Interviewer: The target is antibiotic biosynthesis monooxygenase from Spirochaetales.

Target sequence: MIVRVIRVHVKPEYIEQFETATRANHEGSLSEEGVLRFDVLRNPEGRGEYLLYEVYANHAATETHKQTSHYAVWKETVAEMMARPRESESYEVVAPTGRAAWKVSEA

Starting minibinder sequence: SRIVRMAGKEVLITVRRFADAFPEDQAKRMLDASEKIAKGELKAAQEFLKYLQDAMKKSKSPKLKFGLMFIILLVKFFIKEKKKALAAAAR

This is the structural model for those sequences.
Amino acid sequence: MIVRVIRVHVKPEYIEQFETATRANHEGSLSEEGVLRFDVLRNPEGRGEYLLYEVYANHAATETHKQTSHYAVWKETVAEMMARPRESESYEVVAPTGRAAWKVSEA
Amino acid sequence: SRIVRMAGKEVLITVRRFADAFPEDQAKRMLDASEKIAKGELKAAQEFLKYLQDAMKKSKSPKLKFGLMFIILLVKFFIKEKKKALAAAAR
Repeated sequence: MIVRVIRVHVKPEYIEQFETATRANHEGSLSEEGVLRFDVLRNPEGRGEYLLYEVYANHAATETHKQTSHYAVWKETVAEMMARPRESESYEVVAPTGRAAWKVSEA
Repeated sequence: SRIVRMAGKEVLITVRRFADAFPEDQAKRMLDASEKIAKGELKAAQEFLKYLQDAMKKSKSPKLKFGLMFIILLVKFFIKEKKKALAAAAR
């Protein structure tokens, strides 16, 4: 399993549009077999600050995600909304190790 | 192509998501077009793109413009991938 943490800073005038576009990417991403969860988190004390918490079955699933329409459209749509470049970090799981502990139960 | 099928379905889902922002007759036309795109129809997507671009030029509503732009990007992605798939199949 691969975990990606993406820190996003959105210009204040784009907050509503960013959340709309990112909700669409979240929904599309959960339809991917290789995406176990795709969380969109907002900092309640930091205006326009978001964390994307993404869990993929493997590295190949991360590449498949980048070829989808929902990712491509999100990337293009939100490009002008960024107050600063997105920061992405990748992690491997130490715990929990079970795939079921990470998968969204709606599947 | 799996990418093409997924892209077509996402056009339909997205049109449904924004449907309430458009007048009823426009929303119905957009839903009808998006159902054809979800079935893989390239010509329907090309015609829908022209329709959306004209609607974008005429719209004075920032909310409608955002919805239209989002749908336009999805339709463009579908057209690009469908053309690639058709070219690969013709080899």

Designer: All structures and binding effects here are computed predictions, untested by experiment.

Interviewer: What does Arg17Tyr do to the binder's affinity for the target?

Designer: It lowers the predicted affinity. Arg17, on the binder's first helix, forms a salt bridge with target Glu27. The variant has no reliable placement, but neutral tyrosine cannot supply that charge pairing, which probably explains the loss.

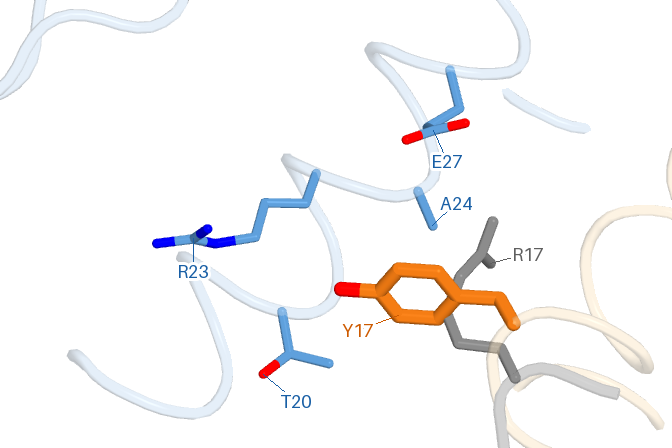
Arg17Tyr near target Arg23 and Glu27, with the old side chain gray, the new one orange and target residues blue. Dashes in these pictures mark polar contacts in a single prediction; the text goes by what most predictions agree on, which may be fewer bonds.

Interviewer: With Glu10Lys, does the binder become less sticky?

Designer: Yes, far less sticky in the model. Binder Glu10, also on helix 1, rests against target His70 and hydrogen-bonds to Ser69, His70 and the His70 backbone. Lysine's contacts are uncertain, but it reverses the charge and its side chain cannot accept hydrogen bonds.

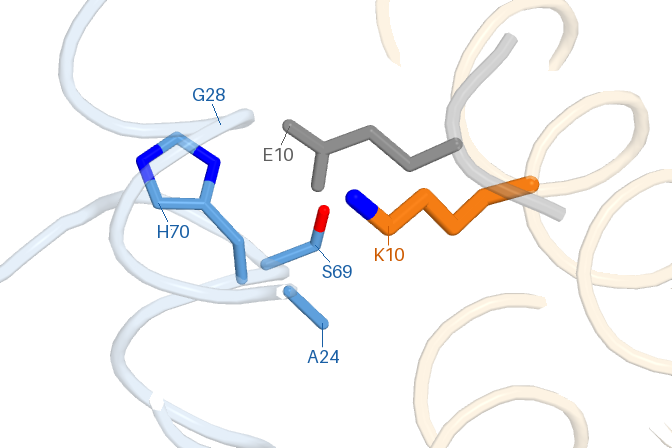
Glu10Lys near target Ser69 and His70.

Interviewer: Could Arg17Leu weaken the interaction?

Designer: Yes, it is predicted to weaken it greatly, leaving no dependable bound arrangement. Leucine, like tyrosine, cannot form the salt bridge to target Glu27, suggesting that hydrophobic bulk is no substitute for arginine's charge and reach.

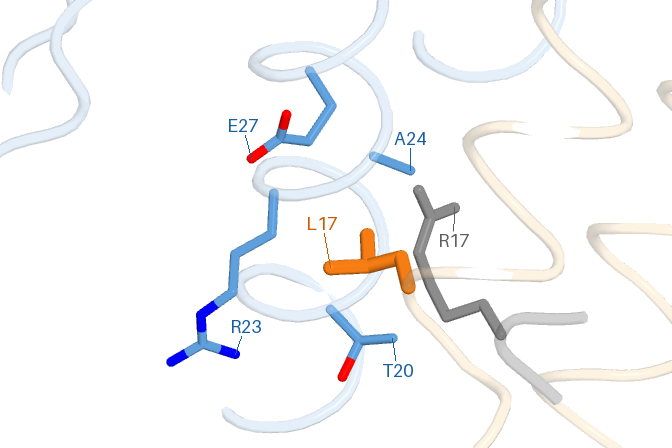
Arg17Leu near target Arg23 and Glu27.

Interviewer: Is Phe77Leu likely to make the binder stickier?

Designer: No, it is expected to be much less sticky. Phe77, on binder helix 4, covers target Thr68, Ser69 and Ala72. Leucine's placement is unresolved, but it may be too small to replace that broad ring.

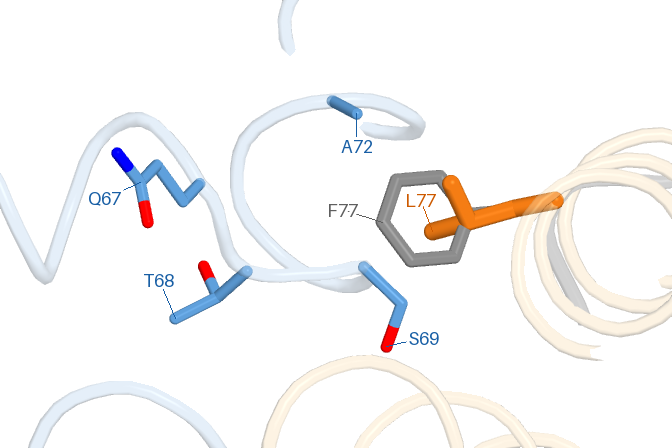
Phe77Leu, overlaid on the earlier design's pose, near target Thr68, Ser69 and Ala72.

Interviewer: What does Phe70Thr do to affinity?

Designer: It lowers the computed affinity. Binder Phe70 nestles among target Ala21, Ala24, Val73 and Thr77, a largely nonpolar helical surface. The variant cannot be placed with confidence; small, polar threonine would probably leave this patch underfilled.

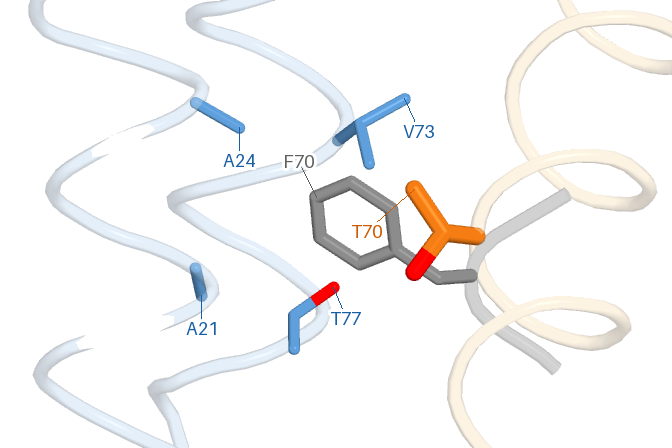
Phe70Thr among target Ala21, Ala24, Val73 and Thr77.

Interviewer: Does Leu73Lys make the binder less sticky?

Designer: No, it is predicted to be about equally sticky. Like the binder's leucine, lysine lies against target Val73 and Glu76, and it adds a hydrogen bond to Thr77. However, binder Met6 leaves target Thr68, and binder Glu10 loses its bonds to target Ser69 and the His70 backbone. These changes may cancel out, and leucine stays.

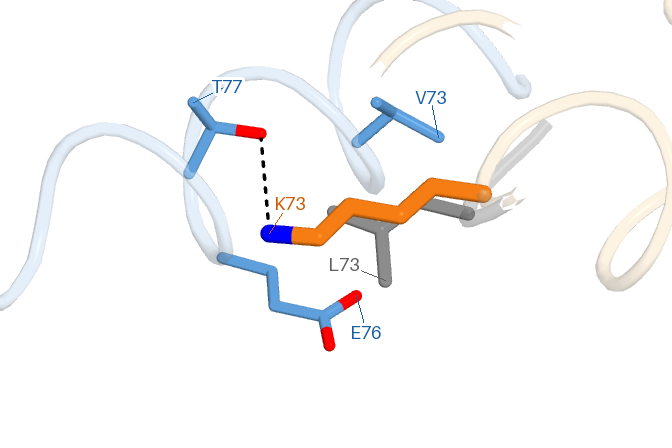
Leu73Lys near target Val73, Glu76 and Thr77.

Interviewer: Could Ala7Ile weaken the interaction?

Designer: Yes, the modeled interaction is far weaker. Binder Ala7 only grazes target Ser69. With no trustworthy structure for the variant, crowding is only an inference, but branched isoleucine may not fit so close to where binder Glu10 forms its hydrogen bonds.

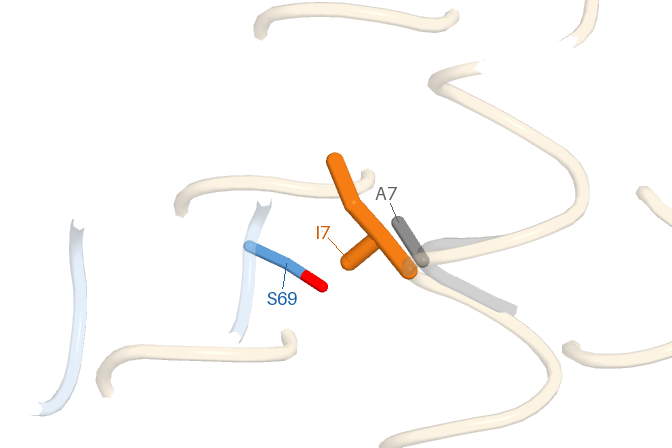
Ala7Ile, overlaid on the earlier design's pose, near target Ser69.

Interviewer: Is Phe66Leu likely to make the binder stickier?

Designer: No, the prediction is less sticky. Binder Phe66 spans target Gln17, Thr20 and Thr77. Leucine remains hydrophobic but may lack the ring's reach, although its own contacts are uncertain.

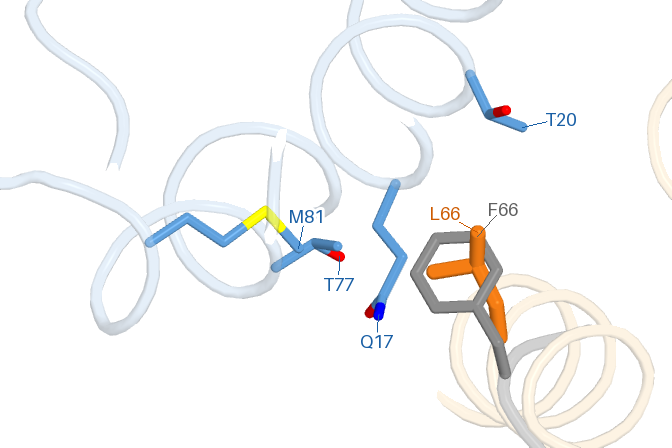
Phe66Leu near target Gln17, Thr20, Thr77 and Met81.

Interviewer: How does Leu73Asn affect affinity?

Designer: Predicted affinity falls, and no clear binding geometry emerges. Leucine and lysine both offer a hydrocarbon stretch to target Val73 and Glu76, which short, polar asparagine probably cannot match.

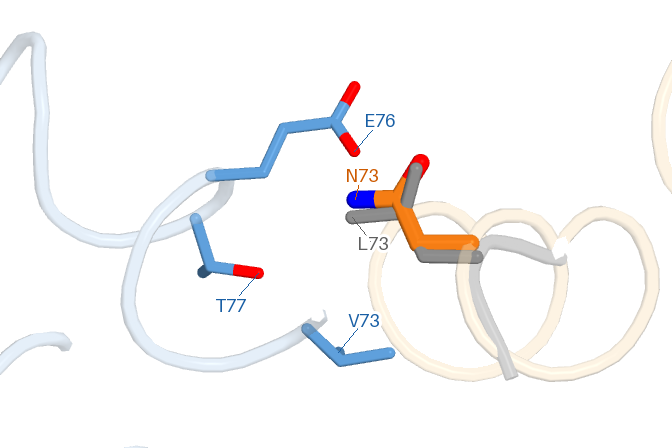
Leu73Asn near target Val73, Glu76 and Thr77.

Interviewer: With Arg2Lys, does the binder lose stickiness?

Designer: No, it is about as sticky in the model. Binder Arg2 merely brushes target Glu33, and lysine makes no lasting contact, so little seems at stake. The starting design remains the running best.

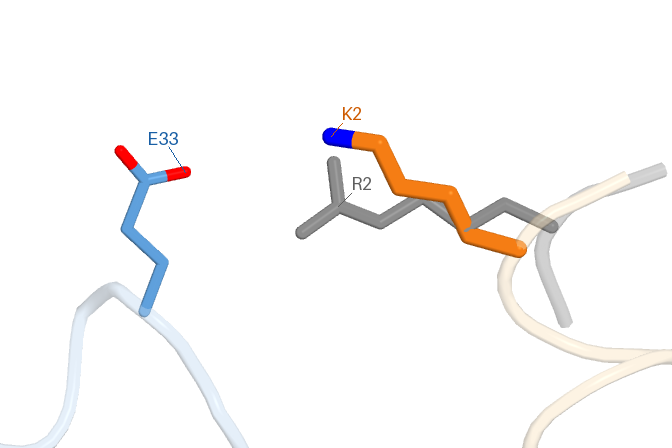
Arg2Lys near target Glu33.

Interviewer: Could Glu10Asp weaken the interaction?

Designer: Unlikely; it is predicted to strengthen it, and becomes the running best. Aspartate keeps the hydrogen bonds to target Ser69 and His70, backbone included. Elsewhere, binder Met6, Ile13 and Phe66 gain contacts with target Glu32, Glu27 and Met81, respectively. The shorter acid may let both binder helices settle closer.

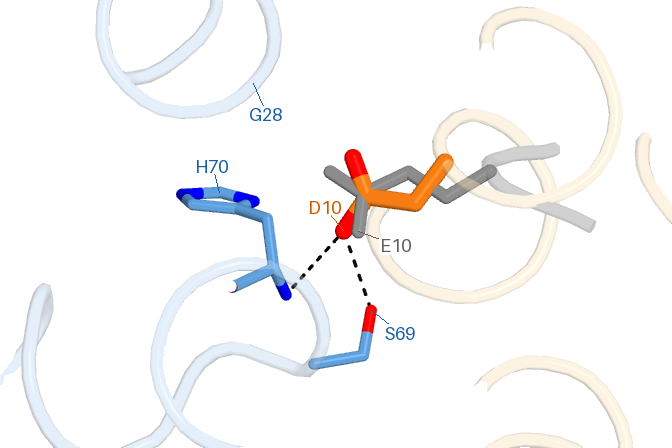
Glu10Asp near target Gly28, Ser69 and His70.

Interviewer: With Asp10 in the binder, is Phe66Leu likely to make it stickier?

Designer: No, it is expected to be far less sticky. The ring now reaches target Met81 as well as Gln17, Thr20 and Thr77. Leucine again yields no convincing complex, and its losses in both backgrounds suggest that this patch needs the larger side chain.

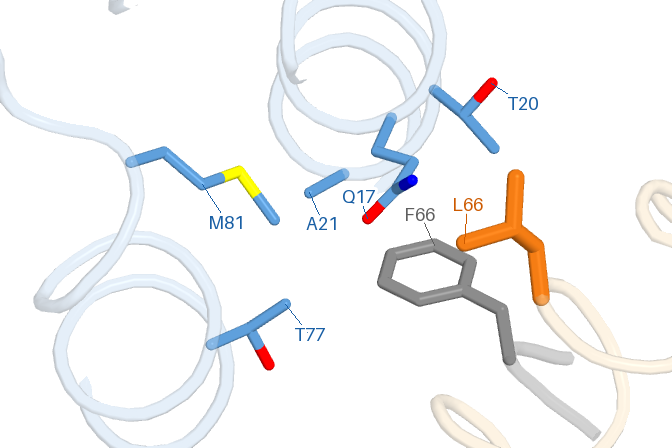
Phe66Leu near target Gln17, Thr20, Ala21, Thr77 and Met81.

Interviewer: What does Met6Gln do to affinity?

Designer: It raises the predicted affinity and is carried forward. Binder Met6 leans on target Glu32, whereas glutamine hydrogen-bonds to Ser31 and sits against Thr68 and His70. Binder Lys9 also gains a hydrogen bond to the target's Ser31 backbone, while binder Leu73 loses touch with target Glu76. An amide seems better suited to the polar surroundings of position 6.

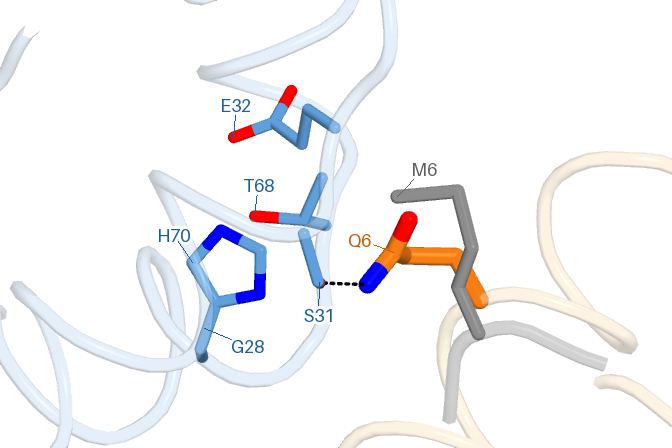
Met6Gln near target Ser31, Glu32, Thr68 and His70.

Interviewer: Does Asp10Gly leave the binder less sticky?

Designer: Yes, far less by prediction, with no well-defined docking. Glycine removes the carboxylate that bonds to target Ser69 and His70, and may also loosen the helix. Together with the lysine trial, this points to a need for an acid here.

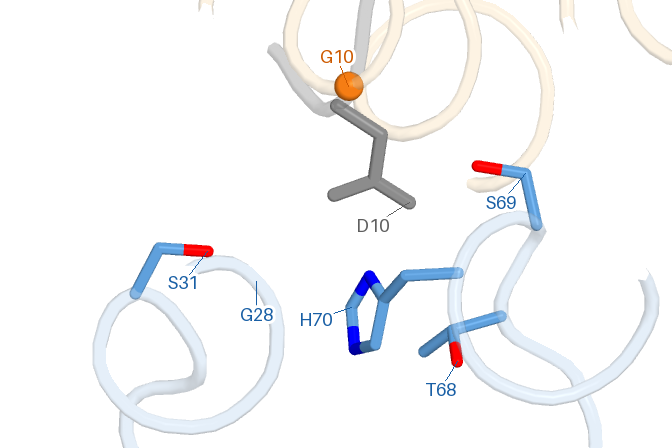
Asp10Gly near target Ser69 and His70.

Interviewer: Could Leu73Trp weaken the interaction?

Designer: Yes, the computed interaction is weaker. Binder Leu73 touches target Val73; tryptophan also reaches Ser69 and Ala72 and hydrogen-bonds to Glu76. Yet binder Phe77 loses its contact with target Ala72. The added contacts do not explain the decline, though the large ring may be displacing a valuable neighbor.

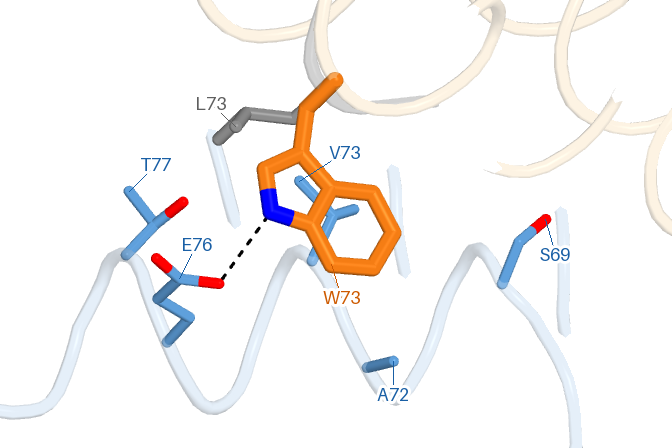
Leu73Trp near target Ser69, Ala72, Val73 and Glu76.

Interviewer: Is Gly67Met likely to make the binder stickier?

Designer: Yes, it is predicted to be much stickier, and the mutation joins the running best. Binder Gly67 has no persistent target contact, while methionine rests on target Thr20. The bond from binder Lys9 to the target's Ser31 backbone disappears. The new packing may be only part of the gain, since replacing glycine could also steady helix 4.

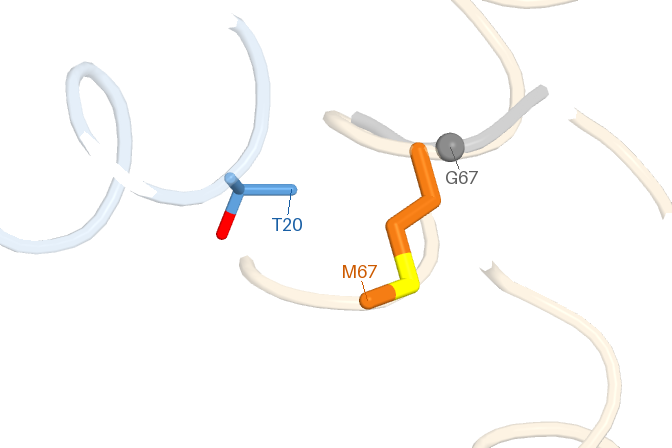
Gly67Met near target Thr20.

Interviewer: What does Phe18Trp do to affinity?

Designer: Nothing meaningful; modeled affinity holds steady. Binder Phe18 meets target Thr20, and tryptophan keeps that contact while extending to Ala24. Either ring appears to fit, and phenylalanine stays.

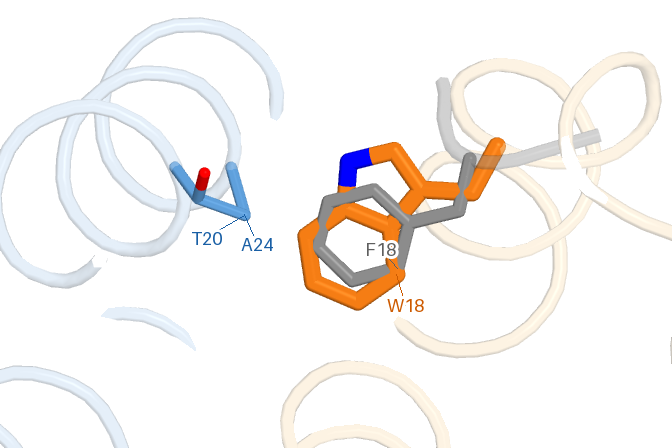
Phe18Trp near target Thr20 and Ala24.

Interviewer: With Arg91Gln, does the binder become less sticky?

Designer: No, it is expected to be about equally sticky. Position 91 lies in the binder's terminal loop, where neither side chain consistently meets the target. The mutation is not kept.

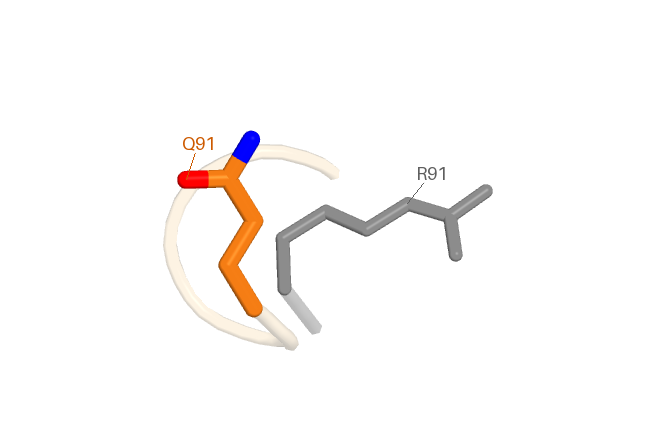
Arg91Gln, with no target residue close enough to be drawn.

Interviewer: Which design ranks best overall?

Designer: The Met6Gln/Glu10Asp/Gly67Met variant, which has a confidently modeled interface and is predicted to bind far better than the start.

Its sequence: SRIVRQAGKDVLITVRRFADAFPEDQAKRMLDASEKIAKGELKAAQEFLKYLQDAMKKSKSPKLKFMLMFIILLVKFFIKEKKKALAAAAR

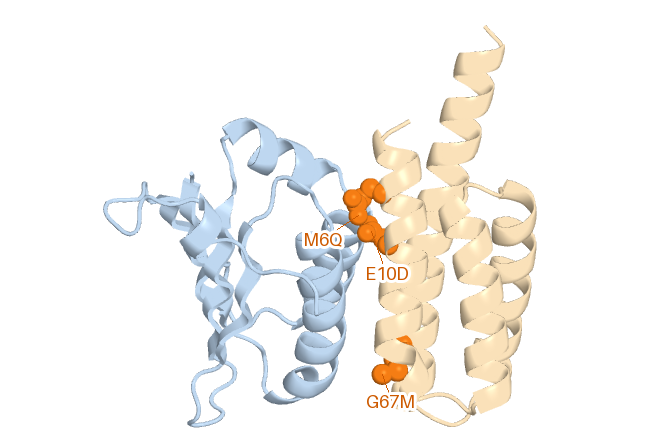
The final complex, with the target pale blue, the binder pale orange and the side chains that differ from the start as orange spheres.

Interviewer: What does this target want from a binder?

Designer: On binder helix 1, the predictions favor well-matched polar groups: a short acid at position 10 for target Ser69 and His70, glutamine at 6 for target Ser31, and arginine at 17 for target Glu27. Binder position 7 does better with small alanine than with isoleucine, while 18 accepts phenylalanine or tryptophan.

On binder helix 4, they favor hydrophobic coverage. Phenylalanines at 66 and 70 cover the target surface around Thr20, Ala21 and Thr77, and another at 77 covers target Ser69 and Ala72. Methionine at 67 reaches target Thr20, and leucines at 73 and 74 meet target Val73, although position 74 is never varied.

The predictions argue against removing the binder's acid at 10 or positive charge at 17, shrinking those helix 4 rings, leaving glycine at 67, or putting a short polar or very bulky side chain at 73.